Substitutions in a minibinder against a STAS/SEC14 domain-containing protein

The target, a STAS/SEC14 domain-containing protein from Campylobacterales: MLTHGLSMGIKRVDEKSFFLSFKAIGTLTHEDYIRITPILDAALAEVKEPKINVFMDISQLEGWEARAVWDDFKIGLKYKFKFNKIAIYGHHALVDYGVKIASWFMSGEIKQFENRNEALRWING

The starting binder, a 65-residue minibinder: MSAEERFIEIAKKLGFSDEEIQKILENPDENPEIIIDLLKKLGRADPEDRKELLEYLYRLVFKKQ

Predicted starting complex, target first:
């Protein structure tokens, strides 16, 4: 049984647009980010100016190791002007604070949802 | 003033020691707790300082590697 992990799906929606889905379980570690970061970077590098929509399922998230917080922040920083809509399914205090920080430097919209299908409909609407 | 000098100035305003700042500049990946503390204190900085600090962190991580 998986006690922690970060899973990622990537879908190219059109010539420049991507849909990323993440599911976070337990306390995320540096190793969780090592697995996904090269795959994400390679996929997004196929387009010079990608437009990125994100769905994040944090309903089973318990927290982050310090190194994993930094890993997550680096991804946000790297693509800060490429995000369009970020839908978050679930709640966590660190995520709430992270949304506030992101609002200071990122373009795009971030919304939190109690219902998974509502989040997905908002990204697609 | 160089971008690095501005980063140092901003970090000092937020209360970081010279030692802490040097650790960030030399090896940010190995000092995540200091960087997290810096991010927690961003709300104390005025908006222009926040922008400059975040832009330099981007350069430190992505453009000097």

The target's site is mostly helical, with hydrophobic A66, V69, W70, F73, L77, I101, W104 and F105 alongside basic R67, K74, K78 and, in a loop, K80. The binder faces it with helices 3 and 4 and a loop.

Every structure and outcome here is computed, not measured. Each variant is made from and compared with the template, the best design so far.

Problem. In the binder's loop, D29 hydrogen-bonds to target R67 (through backbone) and W70, and forms a salt bridge with K74. Binder K40, in helix 3, has a backbone hydrogen bond with target Y97. Does D29L+K40R damage the modelled interface?

Solution. Yes, predicted binding suffers greatly, and no reliable pose emerges. Leucine cannot replace aspartate's charge pairing, a likely cause, though K40R may contribute.

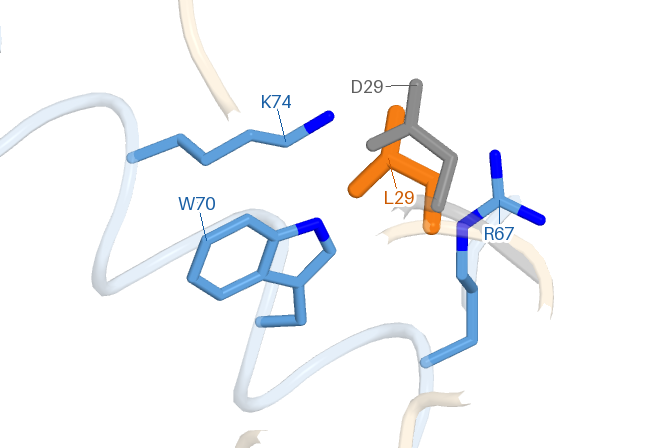
D29L overlaid on the template's pose near target R67, W70 and K74, with the old side chain gray, the new one orange and target residues blue. Throughout, dashed lines are the polar contacts of just the one model drawn; some don't hold up in repeat predictions, and the text doesn't count them.

Problem. Binder L42 (helix 3) rests against target I101 and W104, and L54 (helix 4) against F105. Is L42A+L54A predicted to bind worse?

Solution. Yes, worse. The alanines still reach W104 and F105, but position 42 loses I101, and binder L39 loses its backbone bond with Y97. Methyl groups probably leave this hydrophobic patch underfilled.

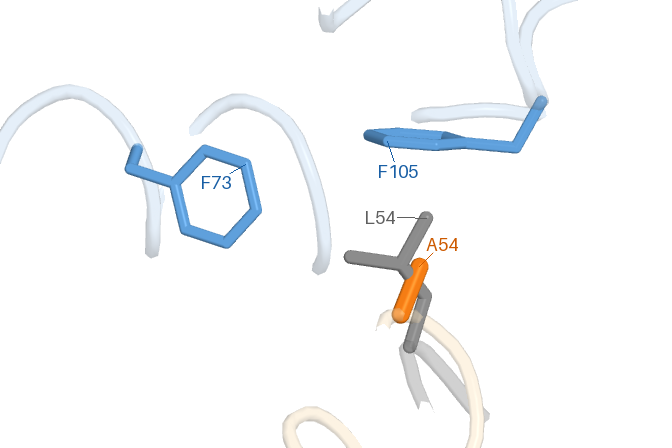
L54A with target F73 and F105.

Problem. Binder L39 (helix 3) lies against target F73 and has a backbone bond with Y97, while F62 (helix 4) covers K74, L77 and K78. Would L39G+F62H be preferred over the template?

Solution. No, the template is expected to bind better. G39 only grazes Y97 and I101, and H62 keeps just K78. Both substitutions remove nonpolar surface, which probably explains the decline.

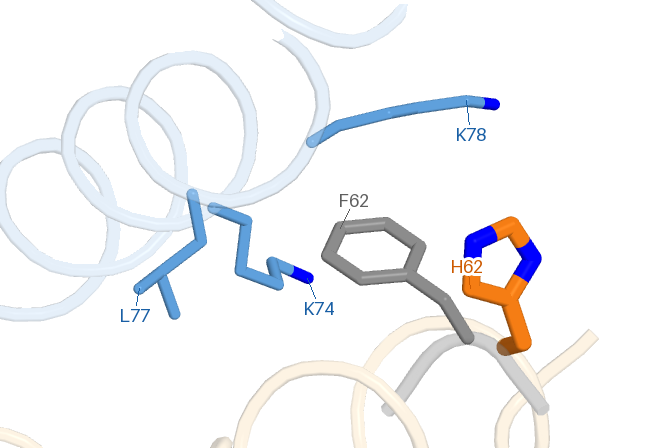
F62H with target K74, L77 and K78.

Problem. Binder P28 brushes target W70, next to D29 and its bonds with R67, W70 and K74. Does P28A+D29R harm the interface?

Solution. Yes, predicted binding suffers badly, with no dependable pose. Arginine brings positive charge toward R67 and K74, so repulsion is plausible; losing proline may also loosen the loop.

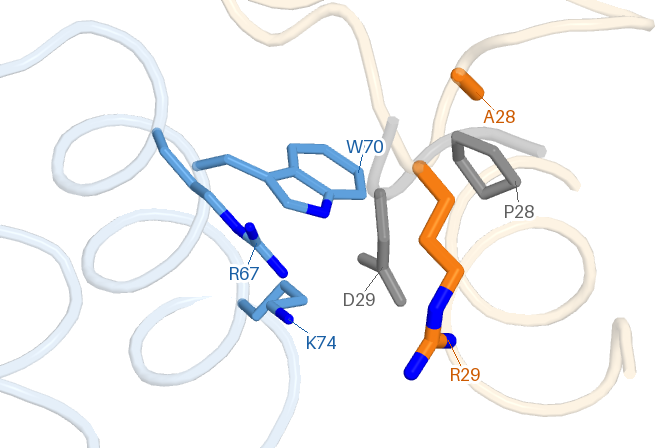
P28A and D29R with target R67, W70 and K74.

Problem. Binder P32 (helix 3) sits against target A66 and R67, and R50 (helix 4) against W104. Is P32M+R50K expected to bind worse?

Solution. Yes, predicted binding is weaker. M32 adds W70 and K50 keeps W104, but binder D29 loses its bond with R67, and I36 leaves A66 and V69. The longer methionine may push its neighbours away.

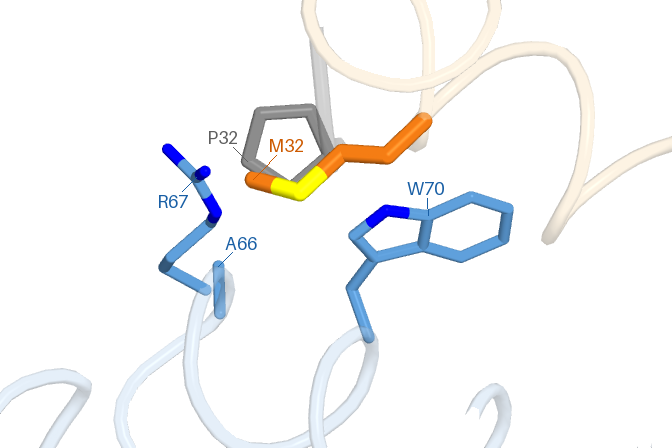
P32M with target A66, R67 and W70.

Problem. Binder L42 contacts target I101 and W104, and the adjacent G43 skims W104. Would L42R+G43A be favored over the template?

Solution. No, the template is predicted to bind far better, and the variant finds no convincing pose. A charge on this hydrophobic patch is probably costly, and alanine may crowd W104.

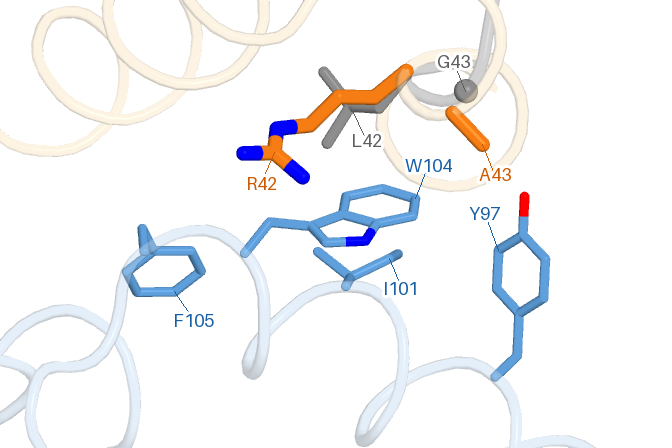
L42R and G43A with target Y97, I101, W104 and F105.

Problem. Binder D29 pairs with target K74, and L39 leans on F73. Does D29R+L39R damage the interface?

Solution. Yes, computed binding suffers severely, and the pose is uncertain. One arginine would face basic residues and the other a nonpolar ring, so either could be responsible.

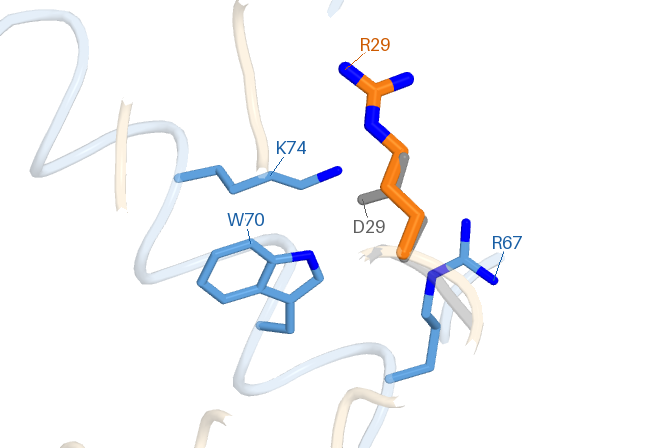
D29R overlaid on the template's pose near target R67, W70 and K74.

Problem. In binder helix 4, L54 meets target F105 and Y58 meets L77. Is L54A+Y58F predicted to bind worse?

Solution. Yes, far worse, with no trustworthy pose. L54A retained a pose when paired with L42A, so the missing tyrosine hydroxyl may matter, alone or in combination. The template's contacts do not show why.

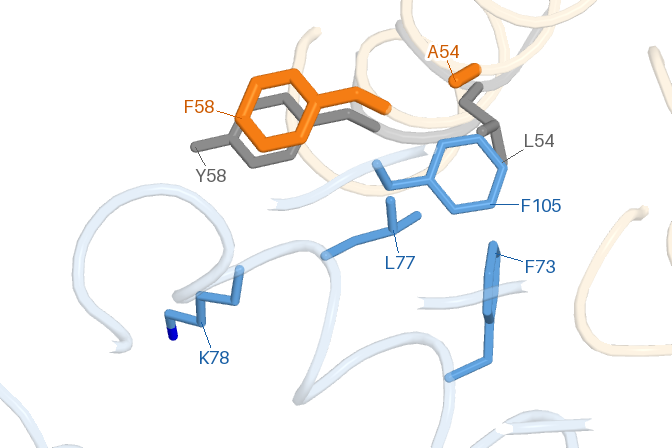
L54A and Y58F with target F73, L77, K78 and F105.

Problem. In binder helix 3, I35 lies against target W70, and L39 against F73. Would I35Q+L39Y be preferred over the template?

Solution. No, modelled binding is far weaker. Q35 stays on W70 and Y39 reaches V69, I101 and W104, but the pose shifts, separating binder D29 from R67 and P32 from A66 and R67. Tyrosine may be too bulky, and glutamine too polar.

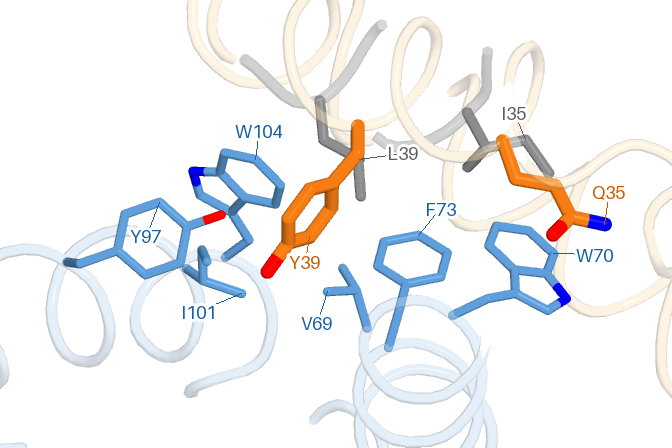
I35Q and L39Y with target V69, W70, F73, Y97, I101 and W104.

Problem. Binder K41 (helix 3) grazes target Y97, and F62 spans K74, L77 and K78. Does K41W+F62I harm the interface?

Solution. Yes, binding likely suffers. W41 finds no lasting partner and I62 loses K74, although binder Y58 gains K80. As with histidine, the replacement seems to cover the lysine stems less well than phenylalanine.

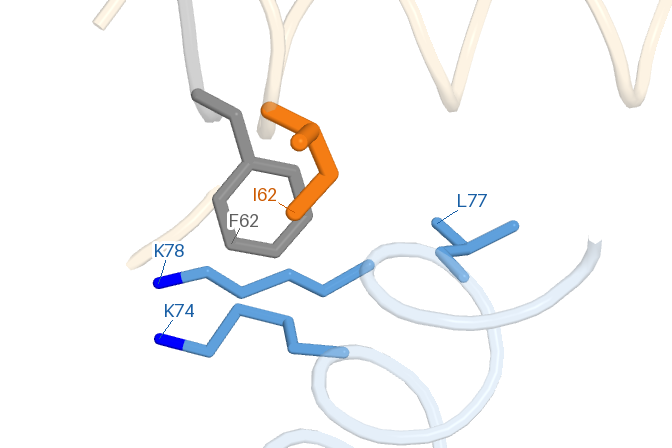
F62I with target K74, L77 and K78.

Problem. Binder I35 touches target W70, while L39 touches F73 and has a backbone bond with Y97. Is I35M+L39I expected to bind worse?

Solution. No, predicted binding is far better, and this becomes the template. M35 keeps W70, I39 contacts W70, F73 and I101, and binder L57 now meets W70 and L77. Closer hydrophobic fit apparently outweighs losing the bond from position 39 to Y97 and the salt bridge from binder E55 to K80. Neither substitution can be credited alone.

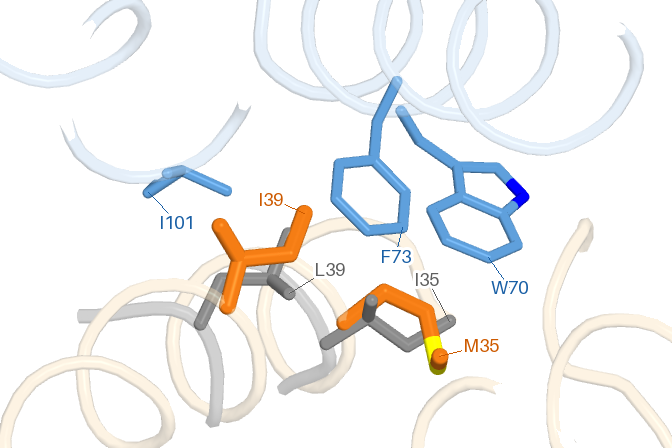
I35M and L39I with target W70, F73 and I101.

Problem. Binder P28 lightly touches target W70, and K40 has its backbone bond with Y97. Would P28M+K40G be favored over the new template?

Solution. No, the template is predicted to bind far better. M28 settles against W70, but G40 scarcely reaches Y97, and binder L57 loses W70 and L77. Removing a loop proline and putting glycine in a helix may both reduce rigidity.

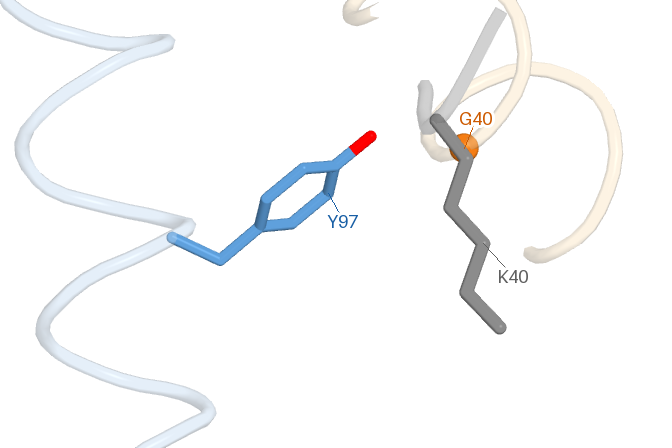
K40G with target Y97.

Problem. Binder I39 nestles among target W70, F73 and I101, and R50 lies against W104. Does I39Y+R50S damage the interface?

Solution. Yes, predicted binding drops sharply. Y39 keeps F73 and extends to L94, Y97 and G98, adding hydrogen bonds, but leaves W70 and I101. S50 moves to F105, and binder L42 also loses W104. The new bonds probably cannot repay the lost packing.

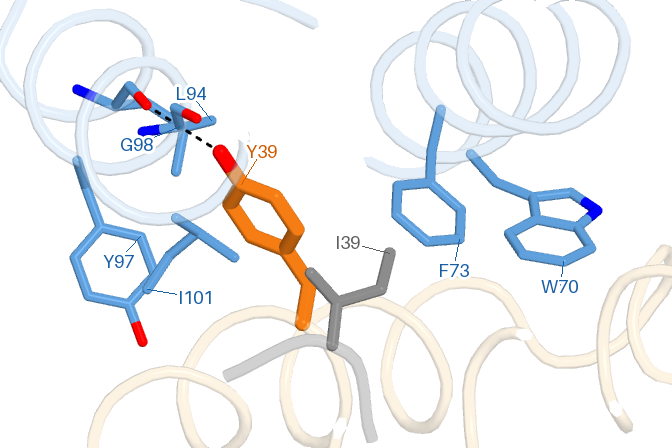
I39Y with target W70, F73, L94, Y97, G98 and I101.

Problem. In binder helix 3, M35 rests on target W70, and I36 on A66 and V69. Is M35Y+I36A predicted to bind worse?

Solution. Yes, worse. Y35 keeps W70, but A36 only brushes V69. Binder E33 loses A66, I39 trades I101 for W104, and K40 loses Y97. A larger residue beside a smaller one may reseat the helix.

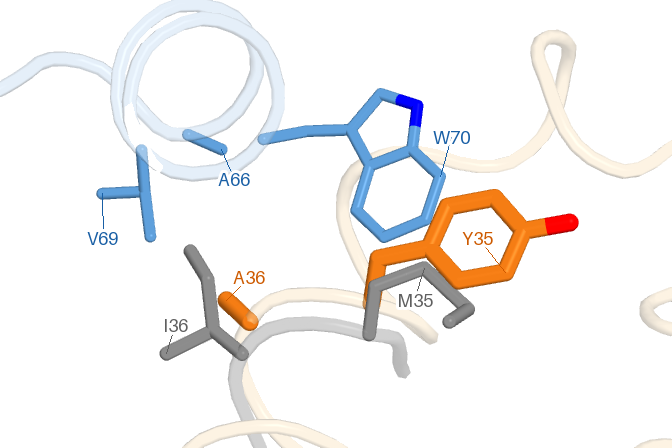
M35Y and I36A with target A66, V69 and W70.

Problem. Binder M35 and R50 each contact a target tryptophan, W70 and W104 respectively. Would M35V+R50L be preferred over the template?

Solution. No, the template is expected to bind far better. V35 retains W70, but L50 only skims I101, W104 and F105, and binder I39 loses W70 and I101. Both replacements are shorter, so reach may matter as well as hydrophobicity.

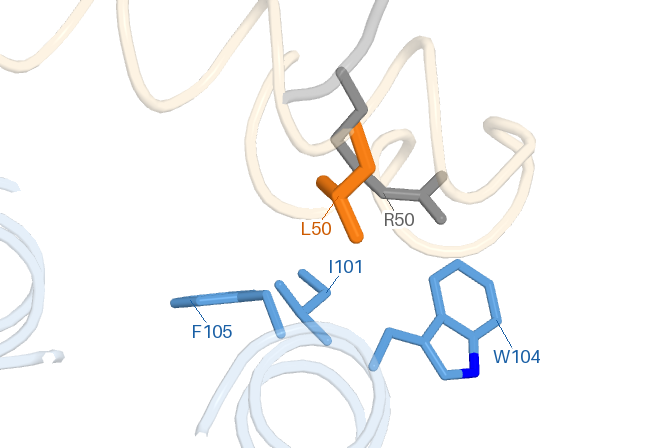
R50L with target I101, W104 and F105.

Problem. Binder K40 has a backbone bond with target Y97, while K51 (helix 4) has no stable target partner. Does K40I+K51E harm the interface?

Solution. No, it likely benefits binding, and the variant becomes the template. Neither new residue touches the target consistently, so contacts do not explain the gain. A less positive binder might suit this basic site.

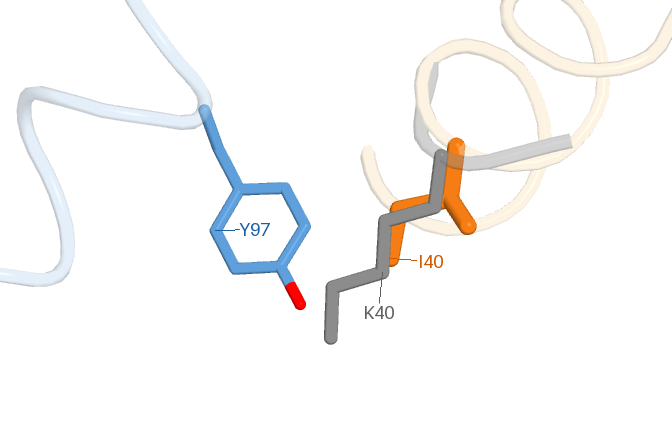
K40I with target Y97.

Problem. Binder R44 (helix 3) and E55 (helix 4) make no lasting target contact. Is R44N+E55D expected to bind worse?

Solution. No, predicted binding is about equal, and the template stays. D55 forms a salt bridge with target K80, and binder I40 gains a backbone bond with Y97. These polar contacts appear to add little.

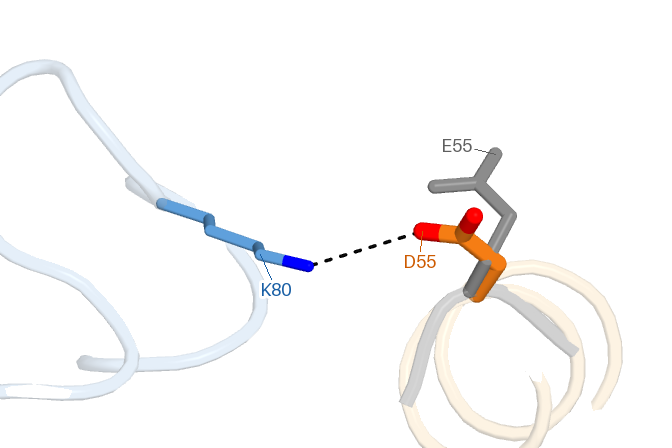
E55D with target K80.

Problem. Binder E33 (helix 3) sits against target A66, and L42 against W104. Would E33Q+L42Y be favored over the template?

Solution. No, modelled binding is far weaker. Q33 hardly reaches A66 and Y42 keeps W104, while binder E30 gains a salt bridge with R67 and L54 meets K80. These changes do not clearly explain so large a drop; lost negative charge or tyrosine's bulk may contribute.

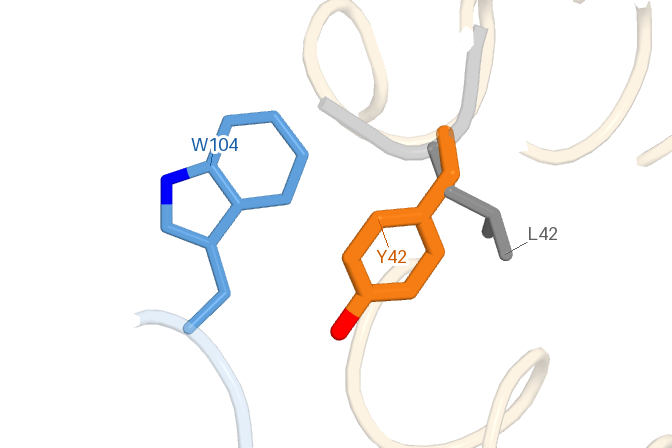
L42Y with target W104.

Problem. Binder M35 contacts target W70, and V61 (helix 4) contacts W70 and K74. Does M35E+V61M damage the interface?

Solution. Yes, predicted binding suffers greatly. Both new residues keep those partners, but binder D29 loses its bond with R67, and P32 leaves A66 and R67. A carboxylate against tryptophan, or crowding by M61, may displace this end of the binder.

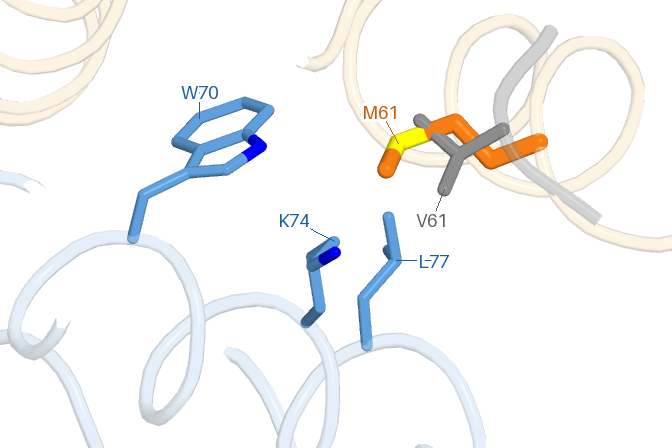
V61M with target W70, K74 and L77.

The best design carries I35M+L39I+K40I+K51E and is predicted to bind far better than the start, with a confidently modelled interface: MSAEERFIEIAKKLGFSDEEIQKILENPDENPEIMIDLIIKLGRADPEDREELLEYLYRLVFKKQ

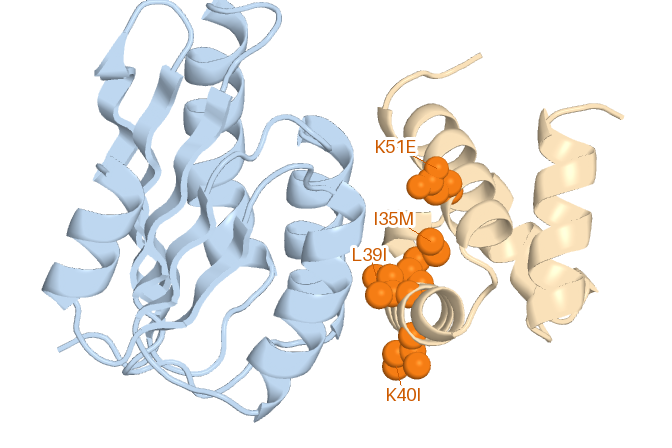
The whole final complex, with the target pale blue, the binder pale orange and side chains that differ from the start as orange spheres.

Because substitutions came in pairs, lessons about single positions are inferences. For this target, the predictions favor a well-fitted hydrophobic core: binder M35 against target W70, I39 against F73, I101 and W104, and I36 against A66 and V69. Leucines at binder positions 42, 54 and 57 extend it over W104, F105 and L77.

Around that core, they favor acidic D29 by target R67, W70 and K74, compact P32 and E33 by A66, and long R50 by W104. Binder Y58, V61 and F62 cover the stretch from W70 to K78, with phenylalanine apparently suiting the lysine stems. Positions 40 and 51 do well as isoleucine and glutamate without steady target contact.

The predictions argue against removing the acid at 29, placing charges at 35, 39 or 42, fitting tyrosine at those same positions, or trimming core residues to alanine or glycine. An extra salt bridge or hydrogen bond seems worth less than keeping the hydrophobic face properly seated.